Biochemist: The target is an ArnR1-like winged helix-turn-helix domain-containing protein from Nitrososphaeria.

Target sequence: MNREPINEDINPIYLNVAITESILLACIKGSSFSEIEFHIPRIIPTSKAVLRKYMHHLINNSFISYNRIRKVYLIEANGWDLLYSIYSQRESLVSDYADLIIKVESNNYDLEYQDKRTGST

Starting minibinder: MSLLKRESYEVEHKGKTYEILLFSINGEYILSIAEVKKGKRKVLSNFPVNVPADSGLTIEEIMEKLKKDIKEIIDALVSGVEIEDVDVN

Predicted structure:
């Protein structure tokens, strides 16, 4: 009972906005997995292991997909929507979006502040 | 500070429907072309749009200029031609 193995796709996944944005931007013009693993750690604090996990989540939720003709990952329509949402929230905030996080549940996503104090801070 | 703007429309070409999106992001214009099939959108490609620096063109005006060539661009993408960018004059 100390660990519940029942994961029926109802558990939310939380994604760091900066890492996600960097991957989505790289996938606008198309990037191979090797290019993502090479370039993104040079511009944002992350590891190859974290990036592999993010790619898995982004593919599974249709934010990006693999294009077999060009042999690159490309941003999909949902990924463009997510990127637009990220930039829209950033425009309404001072450039401190460190508290902003992406919550992913099945076919949906939401941008949330990580701060749990609502209304009093 | 970057400002994100977008403009979109759909075009039918050779029996297929495509969604055309134009984004302004981080001072660049990006054209996104997706095939629409049974309500699902699959992106074929995204590429930069070269706009003259002092043109004064709005994103809507840039899209109007791109519309003149969009069917040729779609044909190139479908045939597997690699397109790195698109010029607006």
């Amino acid at each position: 009972m100390n660990r519940e193995p029942i994961n029926e796709d109802i558990n939310p996944i939380y994604l760091n906005v900066a890492i996600t944005e960097s991957i989505l931007l790289a996938c606008i013009k198309g990037s191979s997995f090797s290019e993502i693993e090479f370039h993104i750690p040079r511009i944002i604090p992350t590891s190859k292991a974290v990036l592999r996990k993010y790619m898995h989540h982004l593919i599974n939720n249709s934010f990006i997909s693999y294009n077999r003709i060009r042999k690159v990952y490309l941003i999909e329509a949902n990924g463009w929507d997510l990127l637009y949402s990220i930039y829209s929230q950033r425009e309404s905030l001072v450039s401190d979006y460190a508290d902003l996080i992406i919550k992913v549940e099945s076919n949906n996503y939401d941008l949330e502040y990580q701060d749990k104090r609502t209304g009093s801070t | 500070m970057s400002l994100l703007k977008r403009e979109s429309y759909e075009v039918e070409h050779k029996g297929k429907t495509y969604e055309i999106l134009l984004f302004s992001i981080n001072g660049e214009y990006i054209l996104s072309i997706a095939e629409v099939k049974k309500g699902k959108r699959k992106v074929l490609s995204n590429f930069p749009v070269n706009v003259p620096a002092d043109s004064g063109l709005t994103i809507e005006e840039i899209m109007e200029k791109l519309k003149k060539d969009i069917k040729e661009i779609i044909d190139a993408l479908v045939s597997g031609v690699e397109i790195e960018d698109v010029d607006v004059n």

Structural biologist: Every structure and binding effect here is computed, not measured.

Biochemist: The first trial is Arg6→Gln + Lys42→Met + Pro48→Ala. The binder's Arg6 forms a salt bridge with target Asp81 and rests against Tyr84, Lys42 pairs with target Glu76, and Pro48 touches target Lys29. Does this make a better binder?

Structural biologist: No, a far worse one, by prediction. No reliable bound arrangement emerges. Removing positive charges opposite acidic target residues is a plausible cause, though the replacements can't be judged separately.

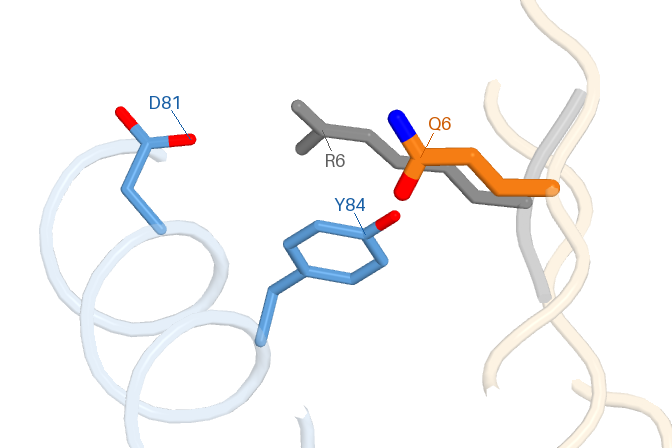
Arg6→Gln overlaid on the parent pose near target Asp81 and Tyr84, with the old side chain gray, the new one orange and target residues blue. Only one of the repeated predictions is pictured each time, with dashes for its possible hydrogen bonds; only those that persist from model to model count as bonds in the text.

Biochemist: Binder Ser2 grazes target Tyr87 and Glu91, and Arg41 lies against target Ala77. How would Ser2→Gly + Arg41→Val change the interaction?

Structural biologist: It is predicted to weaken it greatly, leaving no dependable pose. Valine lacks arginine's reach and charge, and glycine may loosen the N-terminal loop; either could contribute.

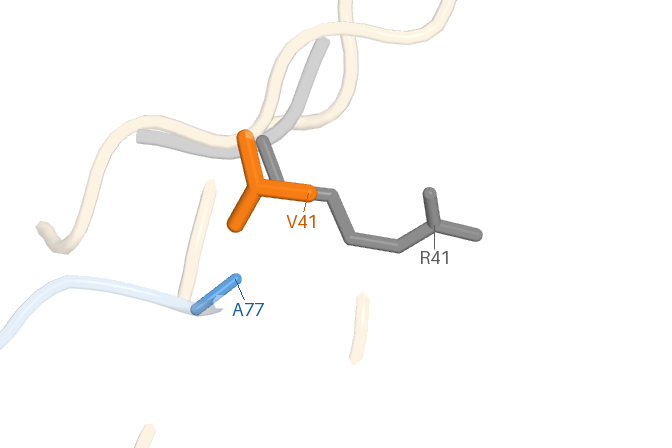
Arg41→Val overlaid on the parent pose near target Ala77.

Biochemist: I only have budget for variants that improve binding. Does Leu4→Met qualify? That binder loop leucine packs against target Tyr84 and Tyr87.

Structural biologist: It qualifies; predicted binding rises sharply. Met4 keeps both tyrosines and also reaches target Trp80 and Leu83, while binder Arg41 gains a hydrogen bond to target Asn78. The longer, flexible side chain probably fits this hydrophobic helix face more fully than branched leucine. This becomes the parent sequence.

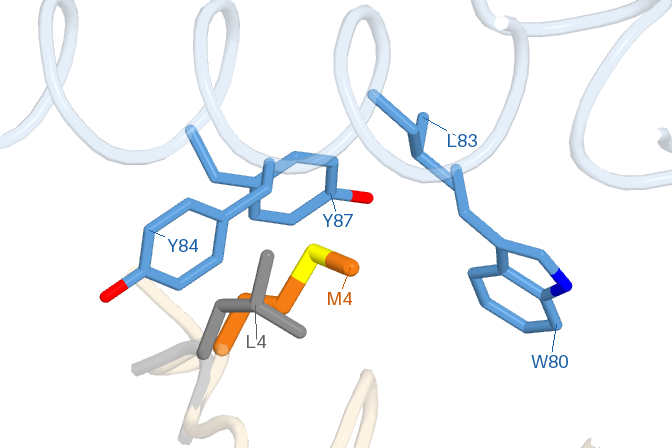
Leu4→Met with target Trp80, Leu83, Tyr84 and Tyr87.

Biochemist: Can I order Ser2→Asn + Leu3→Thr without worrying about losing binding? Binder Ser2 skims target Tyr87, and Leu3 leans on target Glu91.

Structural biologist: Yes, predicted binding holds steady. Asn2 settles against Tyr87, while Thr3 only brushes Tyr87 and Glu91, so a small gain may offset a small loss. Neither is kept from this trial.

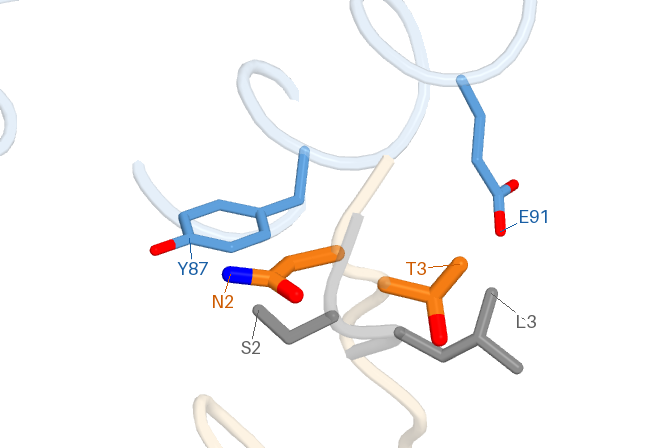
Leu3→Thr and Ser2→Asn with target Tyr87 and Glu91.

Biochemist: Does Ser2→Asn + Ser24→Leu make a better binder? Ser2 has that faint contact with target Tyr87, and Ser24, in the binder's second strand, has no lasting target contact.

Structural biologist: Yes, the prediction is better. Asn2 only grazes Tyr87 and Leu24 stays off the target, so contacts don't explain it. Leucine might stabilize the binder's sheet, but neither replacement can take the credit alone. Both join the parent sequence.

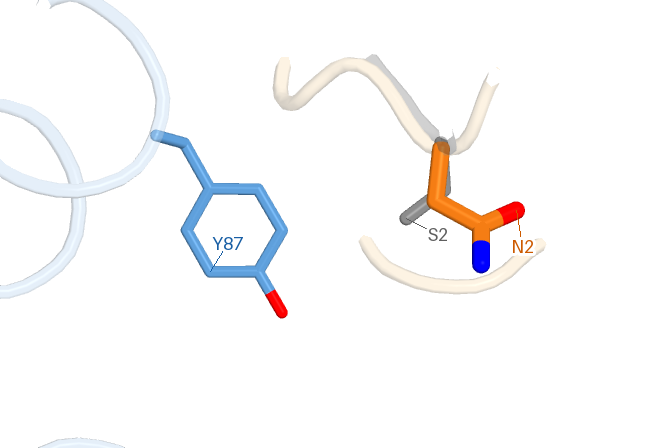
Ser2→Asn beside target Tyr87.

Biochemist: How would Ile30→Val + Arg41→Pro + Asn46→Gln change the interaction? Binder Ile30 packs on target Ile28 and Trp80. Arg41 now touches target Ala77, hydrogen-bonds to Asn78 and pairs with Asp81. Asn46 lies against target Trp80 and hydrogen-bonds to it.

Structural biologist: It would weaken it greatly in the model. Val30 and Gln46 keep their partners, and Gln46 adds a hydrogen bond to the backbone of target Ile28. But Pro41 loses arginine's polar bonds, merely brushing target Glu76 and Ala77. Binder Ser32 also lets go of Trp80, and Val43 of Ala77. Proline lacks a backbone NH and may distort the fourth strand, though it isn't tested alone.

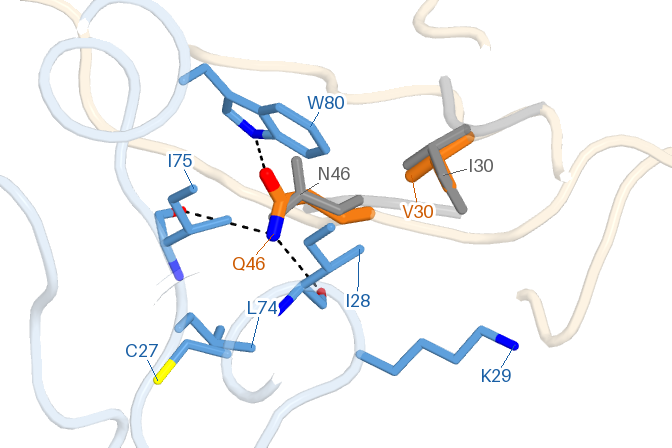
Asn46→Gln and Ile30→Val with target residues including Ile28, Ile75 and Trp80.

Biochemist: Binder Glu28, in the third strand, forms a salt bridge with target Lys29. Does Glu28→Ile earn a place in my budget?

Structural biologist: It doesn't; predicted binding falls steeply, with no convincing pose. This replacement stands alone, so the position matters. Isoleucine can't pair with lysine, and that charge pair probably helps position the binder.

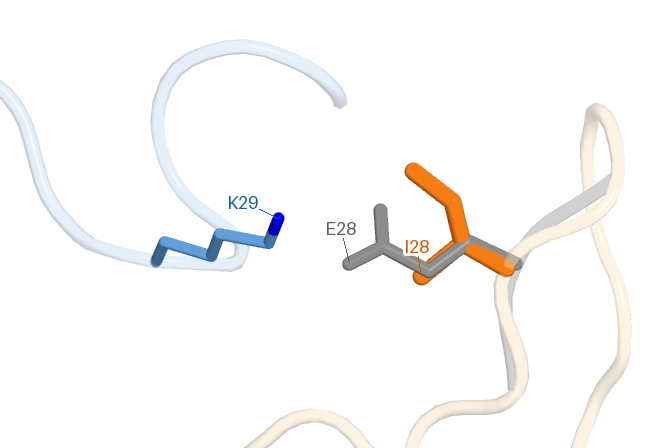
Glu28→Ile overlaid on the parent pose near target Lys29.

Biochemist: Can I safely order Leu3→Thr + Leu21→Gln + Ser45→Ala? Binder Leu3 rests on target Glu91, while Leu21 and Ser45, in the second and fourth strands, make no consistent target contact.

Structural biologist: Yes, binding is expected to improve. Thr3 rests on Glu91 here, and Gln21 and Ala45 stay clear of the target. These contacts offer no explanation, and the gain belongs to the set. All three enter the parent sequence.

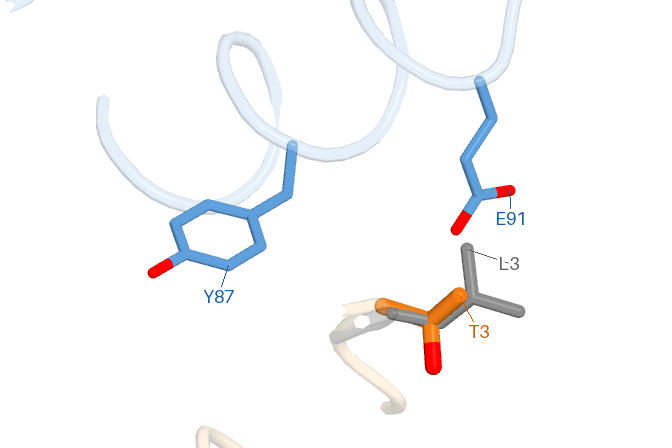
Leu3→Thr with target Tyr87 and Glu91.

Biochemist: Does Arg6→Asn + Ile30→Leu make a better binder? Binder Arg6 engages target Asp81 and Tyr84, and Ile30 sits against target Ile28 and Trp80.

Structural biologist: No, a much worse one is predicted, with no trustworthy pose. Short, neutral asparagine can't reproduce the salt bridge, and leucine's different branching may fit poorly beside Trp80. Their shares can't be separated.

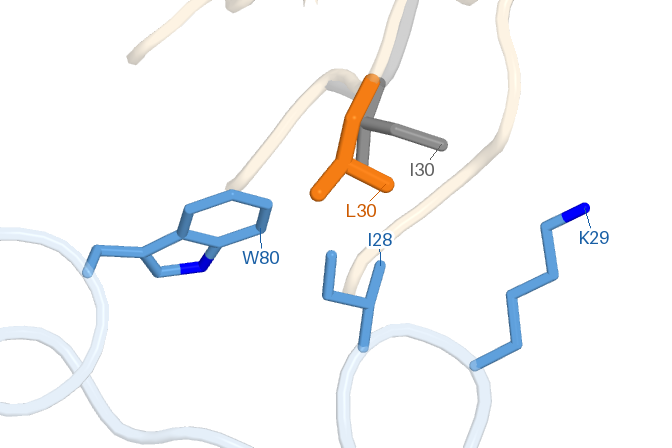
Ile30→Leu overlaid on the parent pose near target Ile28, Lys29 and Trp80.

Biochemist: Binder Asn26, in a loop, lightly touches target Leu25 and Tyr87. Val43 makes a backbone hydrogen bond to target Glu76 and packs against it and Ala77. How would Asn26→Gln + Val43→Thr change the interaction?

Structural biologist: By prediction, it likely wouldn't. Gln26 packs on Leu25. Thr43 keeps the backbone bond and adds hydrogen bonds to Glu76 and the Ala77 backbone. These may only repay the cost of taking its hydroxyl away from water. The parent sequence stands.

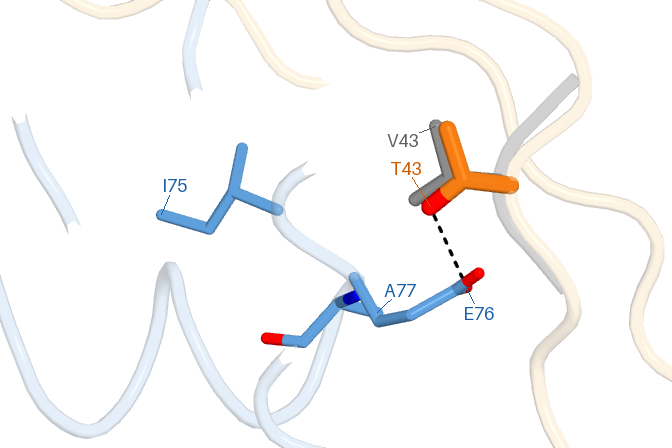
Val43→Thr with target Ile75, Glu76 and Ala77.

Biochemist: Does Arg6→His + Ile25→Glu qualify for my budget? Binder Arg6 meets target Asp81 and Tyr84, and Ile25 nestles against target Leu25, Leu83 and Tyr87.

Structural biologist: It doesn't; computed binding drops heavily, and the binder finds no clear placement. Histidine is shorter than arginine and mostly uncharged, while glutamate would put a charge into a greasy patch. Either could be responsible.

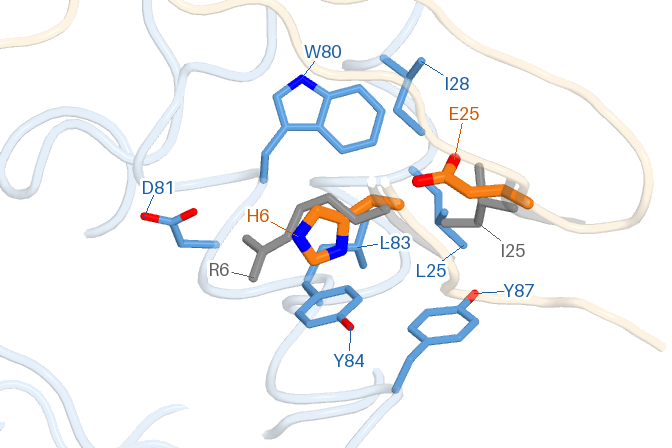
Ile25→Glu and Arg6→His overlaid on the parent pose near target residues including Leu25, Asp81, Leu83, Tyr84 and Tyr87.

Biochemist: Can I order Lys71→Pro without losing binding? Lys71 is in the binder's helix, with no steady target contact.

Structural biologist: Yes, modelled binding stays level, and Pro71 is also off the interface. Proline often disrupts helices, so this is no assurance about folding. It isn't carried forward.

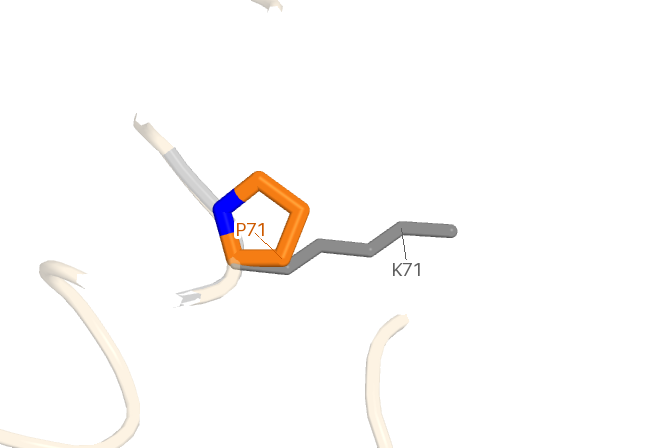
Lys71→Pro, with no target residue close enough to draw.

Biochemist: Does Asn26→Gln + Ile33→Val make a better binder? Binder Asn26 skims target Leu25 and Tyr87, while Ile33, in the third strand, has no regular target partner.

Structural biologist: No, it's predicted to be about the same. Gln26 again reaches Leu25, and Val33 stays off the target. That extra packing seems to be worth little, and the parent sequence remains.

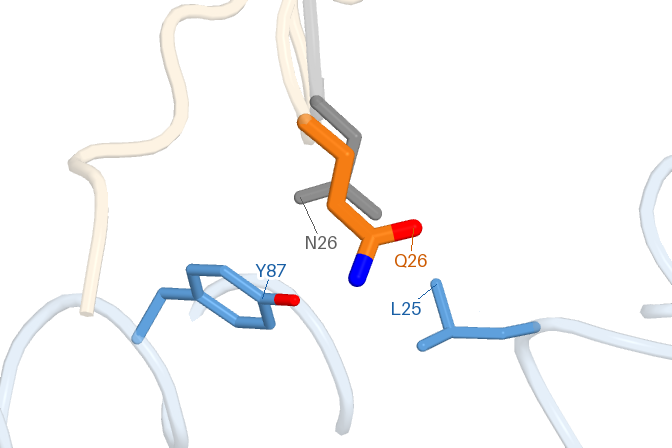
Asn26→Gln with target Leu25 and Tyr87.

Biochemist: How would Val86→Thr change the interaction? Val86, in the binder's fifth strand, makes no persistent target contact.

Structural biologist: Little change is predicted. Thr86 makes none either, and its similar branched shape probably suits the strand. The parent sequence keeps valine.

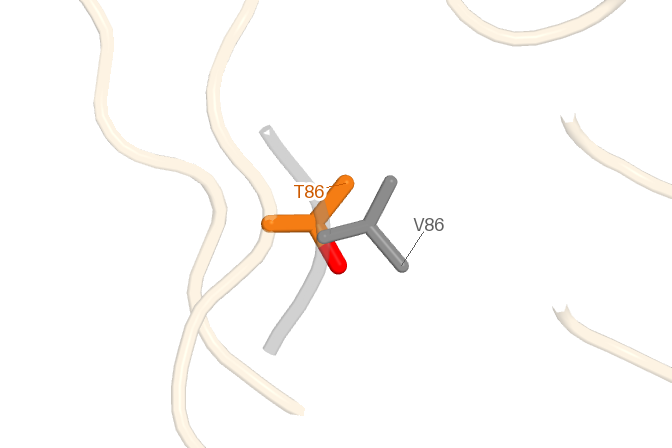
Val86→Thr, with no target residue close enough to draw.

Biochemist: Binder Phe23 packs against target Trp80. Asn46 also touches that tryptophan, hydrogen-bonding to it and to the backbone of target Ile75. Is Phe23→Glu + Asn46→Asp worth my budget?

Structural biologist: It isn't; predicted binding falls a long way, and no credible pose remains. The pair removes an aromatic partner and crowds negative charge around Trp80. Aspartate also lacks asparagine's hydrogen-bond-donating amide. Any of these could contribute.

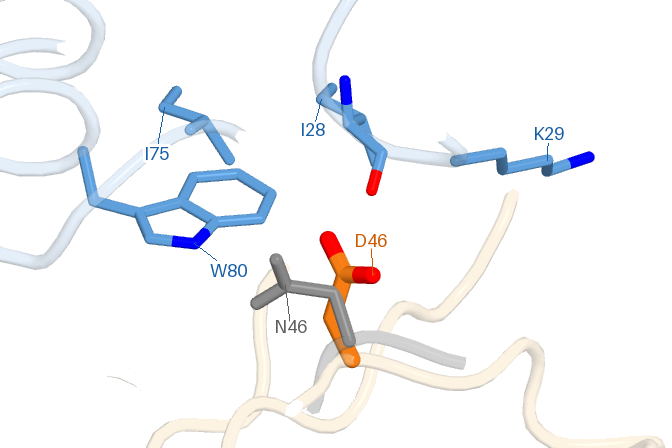
Asn46→Asp overlaid on the parent pose near target Ile28, Lys29, Ile75 and Trp80.

Biochemist: Can I order Ile25→Val + Asn26→Gln + Val43→Thr without worry? Binder Ile25 packs on target Leu25, Leu83 and Tyr87, Asn26 grazes target Leu25 and Tyr87, and Val43 holds target Glu76 and Ala77.

Structural biologist: Yes, binding is expected to hold steady. Gln26 and Thr43 repeat their earlier contacts. Val25 only brushes target Leu25, Ile28, Trp80 and Tyr87, and binder Lys42 loses a hydrogen bond to target Ser65. Since the other two replacements were neutral together, a smaller hydrophobic residue seems tolerated at 25. The parent sequence is unchanged.

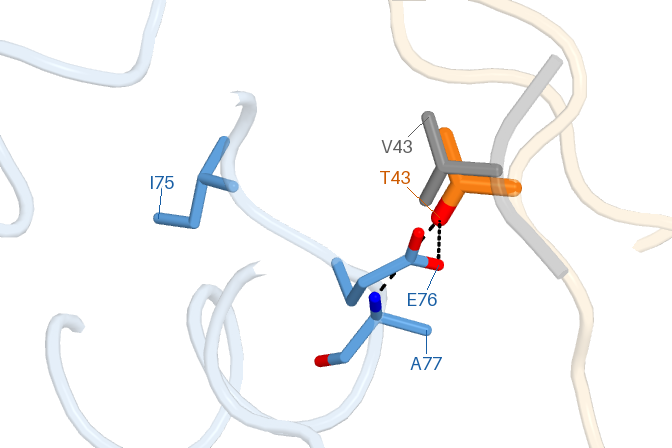
Val43→Thr with target Ile75, Glu76 and Ala77.

Biochemist: Which design comes out best overall?

Structural biologist: The one carrying Ser2→Asn + Leu3→Thr + Leu4→Met + Leu21→Gln + Ser24→Leu + Ser45→Ala. It is predicted to bind far better than the start, with a confidently modelled interface.

Final sequence: MNTMKRESYEVEHKGKTYEIQLFLINGEYILSIAEVKKGKRKVLANFPVNVPADSGLTIEEIMEKLKKDIKEIIDALVSGVEIEDVDVN

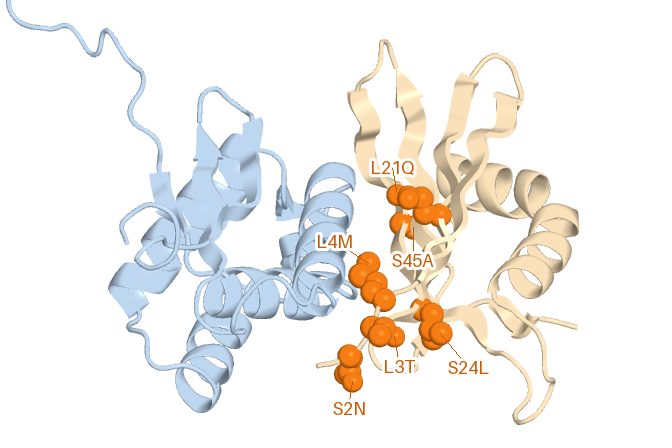
The final complex, with the target pale blue, the binder pale orange and side chains that differ from the start as orange spheres.

Biochemist: What does this target want from a binder?

Structural biologist: The predictions favor hydrophobic cover for target Trp80, Leu83, Tyr84 and Tyr87, together with Leu25 and Ile28. The binder supplies it through flexible Met4, the only gain traced to a single replacement, along with aromatic Phe23 and aliphatic Ile25 and Ile30. Binder Ser32 and Asn46 add neutral hydrogen-bonding partners for Trp80.

Around that patch they favor matched charges: binder Glu28 for target Lys29, Arg6 and Arg41 for target Asp81, and Lys42 for target Glu76, whose backbone bond with binder Val43 persists with threonine there. Only Glu28's importance is shown in isolation.

They argue against giving up those charges, putting acids at binder positions 23, 25 or 46, or placing proline at 41, although those warnings mostly rest on combined replacements. Extra contacts from binder positions 26 and 43 bring no predicted gain.